# Side-chain changes in a minibinder against a DUF1579 domain protein

The target, a DUF1579 domain-containing protein from Alphaproteobacteria: MALYRTFAGIAACLMMAGQFVIAPAHAQSPAPSSPPPPCQSEAFNQFDFWLGTWEVETVTGQTAGENVIQKVEGDCLIKESWTNTAGGTGQSMNFYNPVTDEWRQVWVSAGSIIDYTGGLTESGSMKLEGTITYTGNATSFPFTGEWTPNDDGTVTQHFEQYDPETEEWKAWFTGIYKKKSVKL

The starting design, a 94-residue minibinder: DEDEEDEDEEDEDREPATLEQYEKAREILAELDEDDEEQAYYFMMIQQVQGNRRHQRKLIRTLRKRFGDSEGFEELLKILREMFGDDEELFGED

The predicted pose of the binder on its target:
Amino acid sequence: MALYRTFAGIAACLMMAGQFVIAPAHAQSPAPSSPPPPCQSEAFNQFDFWLGTWEVETVTGQTAGENVIQKVEGDCLIKESWTNTAGGTGQSMNFYNPVTDEWRQVWVSAGSIIDYTGGLTESGSMKLEGTITYTGNATSFPFTGEWTPNDDGTVTQHFEQYDPETEEWKAWFTGIYKKKSVKL
Amino acid sequence: DEDEEDEDEEDEDREPATLEQYEKAREILAELDEDDEEQAYYFMMIQQVQGNRRHQRKLIRTLRKRFGDSEGFEELLKILREMFGDDEELFGED
Repeated sequence: MALYRTFAGIAACLMMAGQFVIAPAHAQSPAPSSPPPPCQSEAFNQFDFWLGTWEVETVTGQTAGENVIQKVEGDCLIKESWTNTAGGTGQSMNFYNPVTDEWRQVWVSAGSIIDYTGGLTESGSMKLEGTITYTGNATSFPFTGEWTPNDDGTVTQHFEQYDPETEEWKAWFTGIYKKKSVKL
Repeated sequence: DEDEEDEDEEDEDREPATLEQYEKAREILAELDEDDEEQAYYFMMIQQVQGNRRHQRKLIRTLRKRFGDSEGFEELLKILREMFGDDEELFGED
């Protein structure tokens, strides 16, 4: 609570010297020790159950596509690369923001953009809420996604879209993620 | 000979799919298939092939294989022609 006061209480001298002092001396100084790797607190790992190369099926077992989920940018970003059975694709970027204490996903594909935020539920699923935008006619709707890690190592992904005309949330897609067999 | 319904000549070459077209496609899928999740699967594919004719062709082939003998398949093709563009290369059978 007193953090800004510590800057303010002493920073009167700061205006004379600190902020405009020559060259970020700290950038030129040797680090006393290696800085901690970025993105390593436990919160950055909350979505790791989604990492992998997955075959995604509907609840009836029909193949929906393949999803490759990789942790990149020094573990600061989870990248999704989706391909459906017709060859259509989409991508997302997923990241934890330590300032807001939230996860955010931005999904982009031909036809739609989804941008939503959230975090882990008490039951251990990742739930995001925001909007889907249909780029063809520039409309948008409230949209949710929930990823649930299952005990057998699969992941259930469930999407819903709010329909303002009926005032109901409607299922949009449910996928069951199964790890692809790796040929060795 | 058909004019493209609601096609906006001033926008782009792409024939933008409208919300009504997406909702109609989902309604038709619900009549073709009792499984809500399979309906959603095909609906997701329709969105993900926008803007790519080769992928649209594969999707139409997949739908014809799955639903081609079903009553209502012609209505599905009609809405897809509105969404993807009425193109013989997409909807022709070889």

The site on the target consisted mostly of strands and the loops between them. It included the aromatic residues Trp82, Tyr134, Phe141, Trp172 and Phe173, a run of small or polar residues from Asn84 to Gly88, another from Ser109 to Ser112, and a loop carrying Gly136 and Asn137.

All structures here were computed, and every effect on binding came from a calculated assessment of the interface, with nothing measured in the lab. Each round was compared with the working design, meaning the best one up to that point. The starting design had no reliably predicted position on the target.

## Round 1: Lys58Arg + Thr62Gln

Lys58Arg + Thr62Gln, both in the binder's helix 4, ranked better and became the working design. The model now placed the binder with confidence. Arg58 rested against the target's Ala86, while the binder's Gln62 lay against target Thr85 and hydrogen-bonded to both its side chain and its backbone.

Glutamine reaches farther than threonine, and its amide can donate and accept hydrogen bonds, which plausibly suited this polar loop. The changes came together, however, so neither could be credited alone.

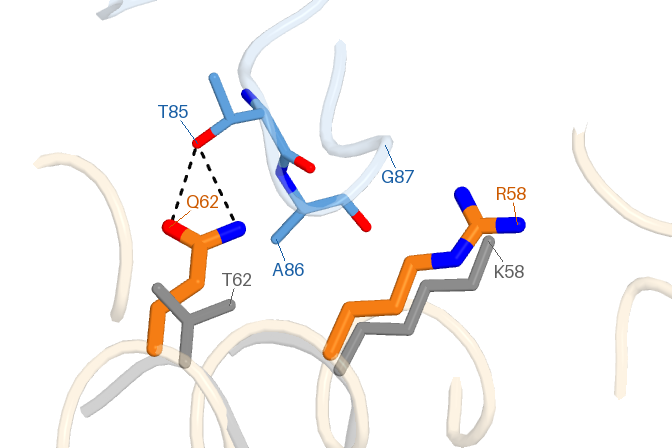
Lys58Arg + Thr62Gln beside target Thr85, Ala86 and Gly87, with old side chains in gray, new ones in orange and target residues in blue. Here and below, any dashes link polar atoms that lie close in one sampled model; the description keeps to bonds found in a majority of the models.

## Round 2: Ala40Gly

Ala40Gly, in the binder loop just before helix 3, was predicted to boost binding and was kept. The alanine had packed against target Trp172, whereas the glycine only grazed Trp172 and Tyr134.

The binder also shifted. Its Met44 met target Ser112, and its Gln47 and Gln48 formed hydrogen bonds to the target's Gly136 backbone and Ser109, respectively. Some packing by binder Tyr41, Met44 and Met45 was lost. Removing a methyl group and freeing the backbone may have let helix 3 settle differently against the large tryptophan ring.

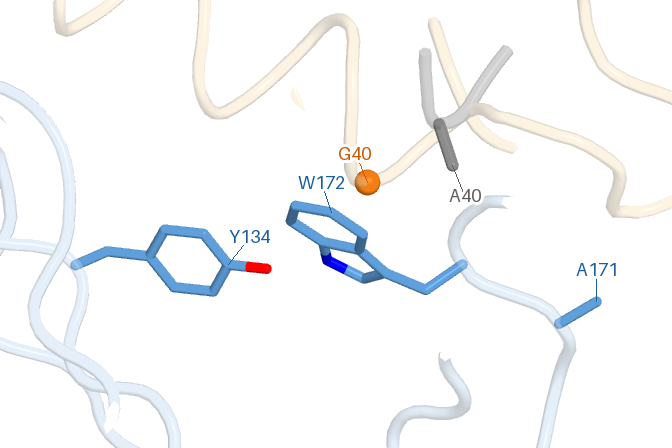
Ala40Gly near target Tyr134, Ala171 and Trp172.

## Round 3: Met45Glu

With Met45Glu in helix 3, the modelled interaction got weaker, and methionine stayed. Met45 had packed against target Asn84. The glutamate kept that contact and added hydrogen bonds to the side chain and backbone of target Thr85.

The binder moved, though, trading contacts at target Ala64, Gly136 and Asn137 for others at Thr63, Phe141 and Ala171. Partly burying a carboxylate means stripping away its water, and the new hydrogen bonds may not have repaid that cost.

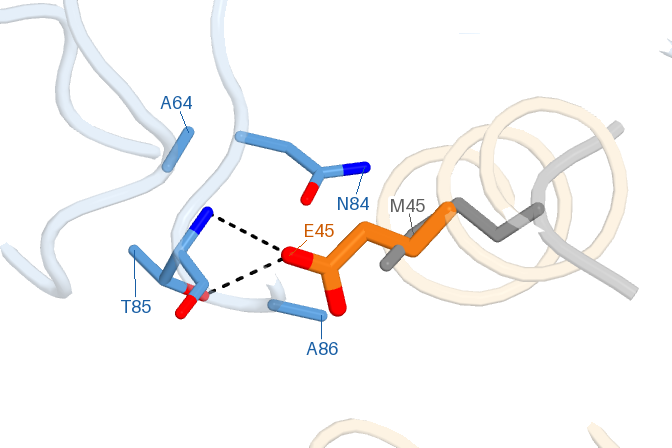
Met45Glu with target Ala64, Asn84, Thr85 and Ala86.

## Round 4: Tyr22Phe + Gln48Arg

Tyr22Phe + Gln48Arg, in helices 1 and 3, ranked far worse and was dropped. Tyr22 had leaned on target Gly136 and Asn137, and Gln48 had hydrogen-bonded to target Asn84 and Ser109. Afterwards, the binder could no longer be placed reliably.

Phenylalanine removed only a hydroxyl, while arginine brought extra length and a positive charge into a neutral polar patch. Crowding at position 48 was therefore a reasonable suspicion, but the pair was never separated.

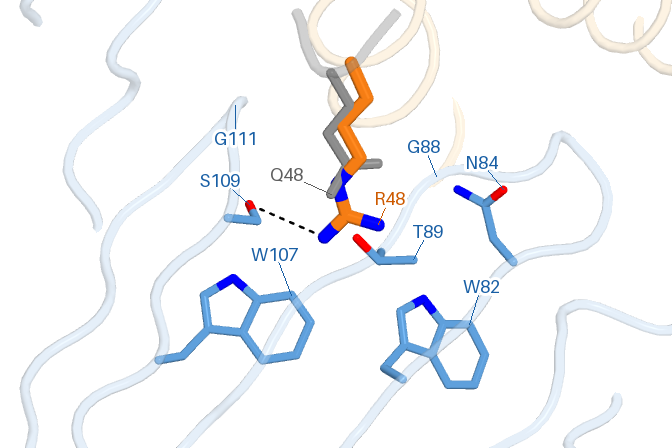
Gln48Arg among target Trp82, Asn84, Gly88, Thr89, Trp107, Ser109 and Gly111.

## Round 5: Gln48Ser + His55Gln

Gln48Ser + His55Gln, in helices 3 and 4, left the prediction about level, so the working design stood. The short serine lost the glutamine's hydrogen bonds to target Asn84 and Ser109 and made only faint contact nearby. His55 had packed on target Ala86 and Gly87; Gln55 kept the Gly87 contact and hydrogen-bonded to that residue's backbone.

Binder Glu37 and Gly40 also gained backbone-to-backbone hydrogen bonds with target Thr174 and Trp172, respectively. Gains and losses may have cancelled, but the bonds made by Gln48 were evidently dispensable in this combination.

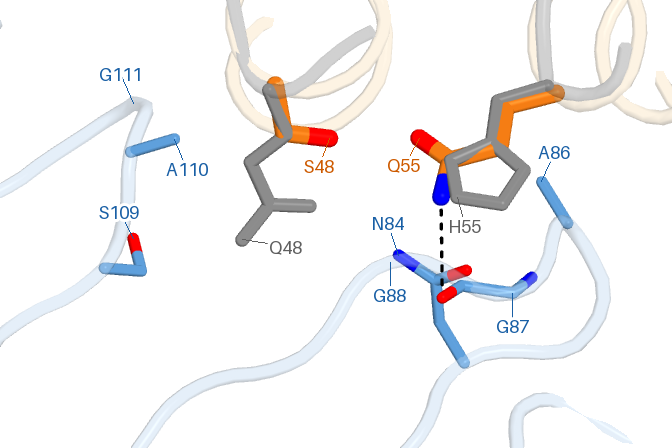
Gln48Ser + His55Gln near target Asn84, Ala86 to Gly88, and Ser109 to Gly111.

## Round 6: Tyr41Leu

Tyr41Leu in helix 3 came out far ahead in the prediction and joined the working design. The tyrosine had hydrogen-bonded to the backbone of target Ala64 and packed against Trp82 and Phe173. Leucine instead nestled among the target's Thr58, Gln62, Ala64 and Phe173.

The binder repositioned, bringing its Pro16 onto target Gly136, its Ala17 backbone into a hydrogen bond with Asn137, and its Leu19 onto Tyr134. Binder Tyr22 left the Gly136 and Asn137 loop, and Met44 left Ser112. A compact, branched hydrocarbon probably fitted this spot better than a long aromatic ring, letting the start of helix 1 seat as well.

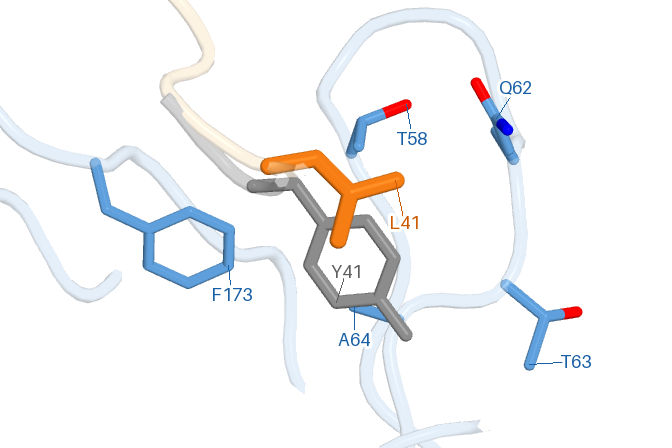
Tyr41Leu with target Thr58, Gln62, Thr63, Ala64 and Phe173, the old binder superimposed on the new pose.

## Round 7: Gly40Phe + Arg58His

The modelled interaction became much weaker with Gly40Phe + Arg58His, and neither change was kept. Gly40 had hardly reached target Trp172 and Phe173, while Phe40 packed against both. His58 touched target Ala86, as the arginine had.

Despite the added aromatic packing, the binder shifted and lost the contacts that Pro16, Ala17 and Leu19 had gained in round 6. A bulky ring acting as a wedge would agree with the earlier preference for glycine over alanine, although the histidine could also have contributed.

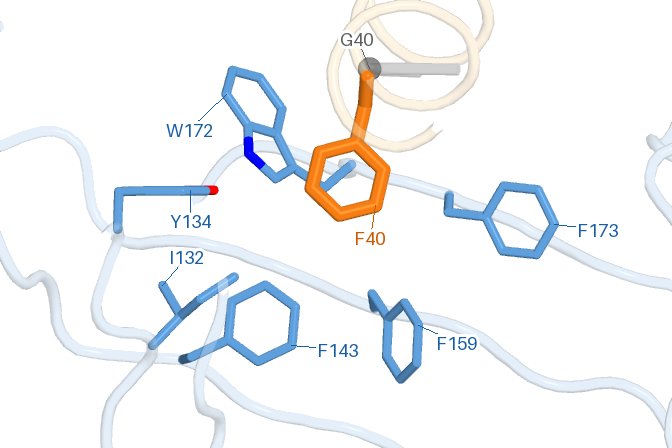
Gly40Phe among target Ile132, Tyr134, Phe143, Phe159, Trp172 and Phe173, with the old binder overlaid on the new pose.

## Round 8: Tyr42Lys + Arg58Lys

Tyr42Lys + Arg58Lys, in helices 3 and 4, fell far behind in the prediction and was discarded. Tyr42 had hydrogen-bonded to the target's Gln62, but Lys42 found no lasting partner. Lys58, a return to the starting residue, still lay against target Ala86.

The binder again moved, giving up the same contacts at Pro16, Ala17 and Leu19. Losing the ring at 42, adding a charge there or losing the guanidinium group at 58 could each have mattered.

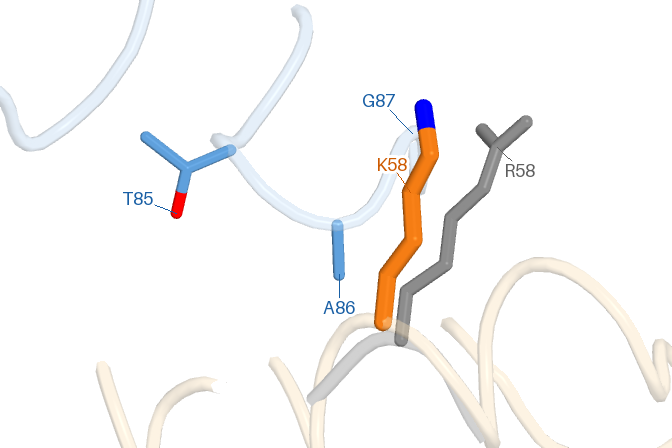
Arg58Lys beside target Thr85, Ala86 and Gly87.

## Round 9: His55Ser

His55Ser in helix 4 ranked about the same, and histidine was retained. His55 had covered target Ala86, Gly87 and Gly88 and hydrogen-bonded to the Gly87 backbone. Serine gave up the packing but bonded to the backbones of both Ala86 and Gly87.

Glycine-rich stretches leave their backbone accessible, which may explain why quite different polar side chains served here. Binder Leu19 lost its packing on target Tyr134 and Asn137, and Met44 its packing on Trp82, with no evident net cost.

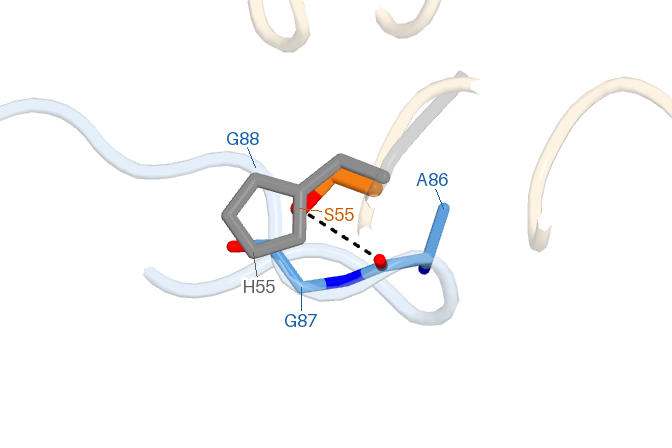
His55Ser next to target Ala86, Gly87 and Gly88.

## Round 10: Arg26Leu

Arg26Leu in helix 1 was predicted to diminish binding, so arginine remained. Arg26 had only brushed target Gln161 and Trp172, and the leucine made no consistent target contact.

The binder shifted, gaining hydrogen bonds to target Ala171 and Thr174 while losing contacts through Pro16, Ala17 and Leu19. A long, charged side chain may have suited this edge of the interface, but such faint contacts did not explain the result well.

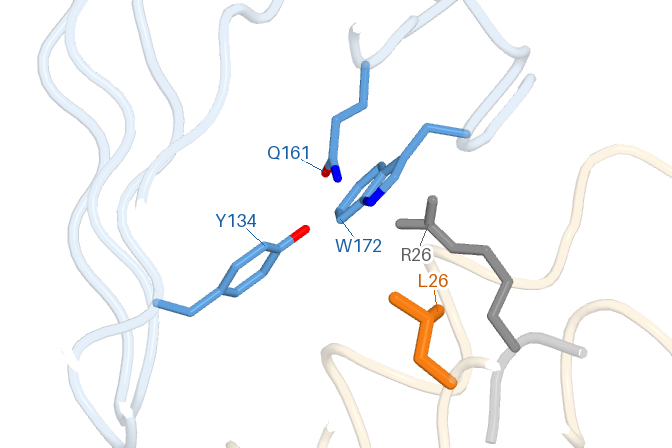
Arg26Leu near target Tyr134, Gln161 and Trp172.

## Round 11: Tyr42Phe

Tyr42Phe made little difference to predicted binding and was not adopted. Removing the hydroxyl removed the hydrogen bond to target Gln62, leaving the ring without a regular partner. Binder Glu37 and Gln39 picked up contacts with target Thr60 and Thr174, respectively.

That hydrogen bond thus appeared optional, and its loss alone was unlikely to account for round 8.

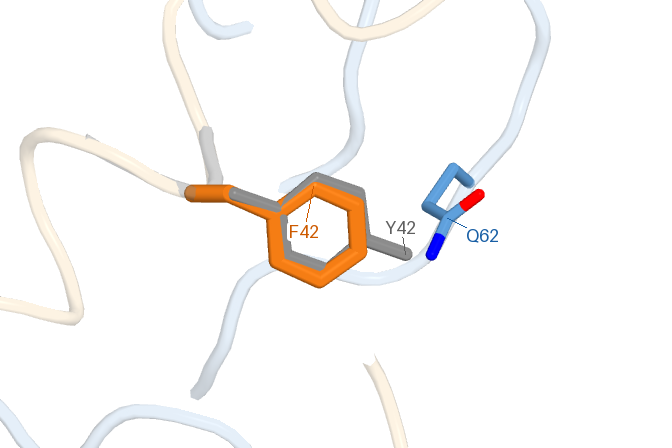
Tyr42Phe beside target Gln62.

## Round 12: Ala17Met

Ala17Met, in the loop before helix 1, ranked worse and was set aside. The backbone of Ala17 had hydrogen-bonded to target Asn137, whereas Met17 merely skimmed Gly136 and Asn137. Nearby, binder Leu19 lost its hold on Tyr134 and Asn137, although Tyr22 gained packing on Asn137.

Since the original contact ran through the backbone, a longer side chain probably had little to offer and may have disturbed the loop's approach.

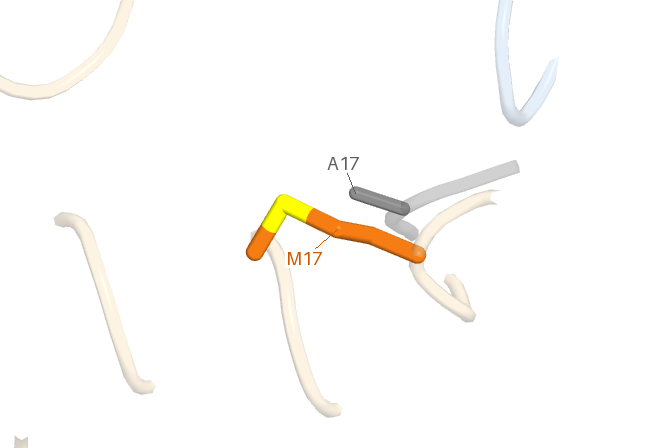
Ala17Met, with no target residue near enough to be drawn.

## Round 13: Glu37Asp

Shortening a helix 2 side chain with Glu37Asp left the modelled interaction much weaker, and glutamate stayed. Glu37 had no persistent target contact, and Asp37 only grazed target Val59 and Thr174. Binder Leu19 again came away from Tyr134 and Asn137.

The local contacts could not account for so large a drop. Aspartate has the same charge but is less favorable in helices, so an effect on the binder's own shape was one possibility.

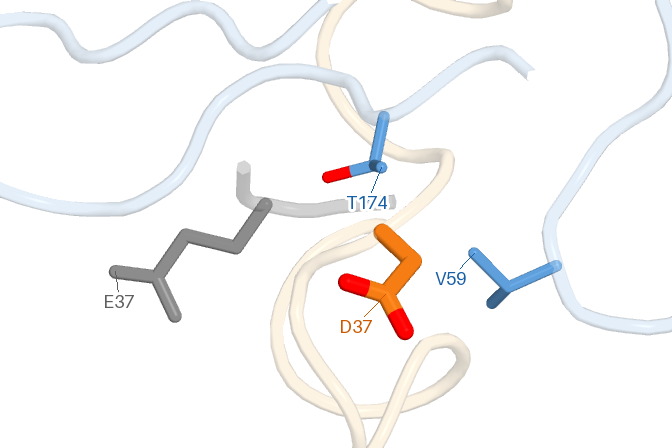
Glu37Asp near target Val59 and Thr174, with the old binder laid over the new pose.

## Round 14: Met44Leu

Met44Leu in helix 3 was predicted to diminish binding sharply and was rejected. Methionine had packed against target Trp82, Trp172 and Phe173, but leucine reached only the latter two. Binder Ala17 and Leu19 also lost their backbone hydrogen bonds to target Asn137.

Methionine's flexible, unbranched chain and polarizable sulfur suit aromatic clusters. Leucine, though similarly hydrophobic, apparently had the wrong shape to span this one.

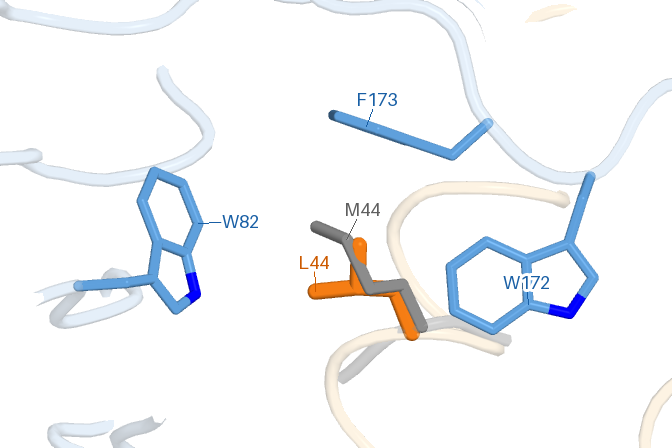
Met44Leu against target Trp82, Trp172 and Phe173.

## Round 15: Met44Val

Met44Val came out behind in the prediction, leaving methionine in place. Valine likewise kept target Trp172 and Phe173 but missed Trp82. Binder Leu19 lost its contacts with target Asn137, and Gln47 its hydrogen bond to the Ser112 backbone.

Both branched replacements pointed to a need for reach and flexibility. Reach alone could not be the whole explanation, because the shorter valine cost less than leucine.

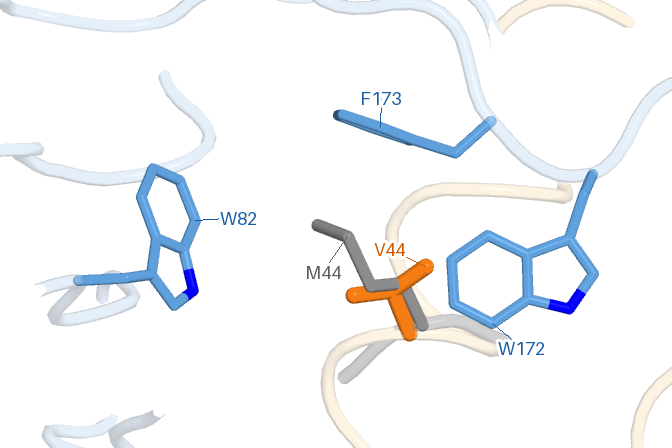
Met44Val against target Trp82, Trp172 and Phe173.

## The final design and what the target wants

The best design overall was the one from round 6: DEDEEDEDEEDEDREPATLEQYEKAREILAELDEDDEEQGLYFMMIQQVQGNRRHQRRLIRQLRKRFGDSEGFEELLKILREMFGDDEELFGED

It carried Ala40Gly + Tyr41Leu + Lys58Arg + Thr62Gln, ranked far better than the start and had a confidently predicted interface.

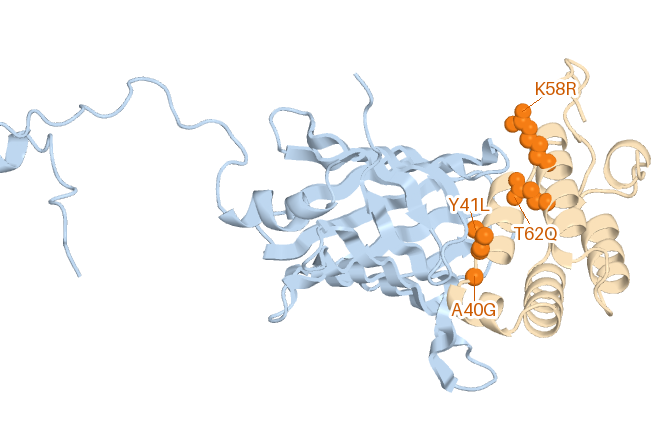
The whole final complex, with the target in pale blue, the binder in pale orange and side chains that differ from the start as orange spheres.

The predictions favored a hydrophobic center on the binder's helix 3: compact leucine at 41 against target Ala64 and Phe173, and flexible methionine at 44 across Trp82, Trp172 and Phe173. Glycine was preferred just before them at 40, and methionine over glutamate at 45. Binder Phe43 added packing on target Tyr134 and Trp172 but was never varied.

Around that center, the model favored polar contacts. Binder Gln47 bonded to target Gly111 and Ser112, and Gln48 to Trp82 and Asn84. Binder Arg58 and Gln62, introduced as a pair, met target Ala86 and Thr85, respectively. Position 55 tolerated histidine or serine, and position 42 either tyrosine or phenylalanine. On the other flank, binder Pro16, a small Ala17 and Leu19 held the target's Tyr134 to Asn137 region. That hold loosened in many lower-ranked variants, though it also partly loosened in the neutral His55Ser.

The predictions argued against tyrosine at 41, branched residues at 44, a negative charge at 45, a long side chain at 17, leucine at 26 and aspartate at 37. Phenylalanine at 40, lysine at 42 and arginine at 48 also deserved caution, although each was seen only alongside another change.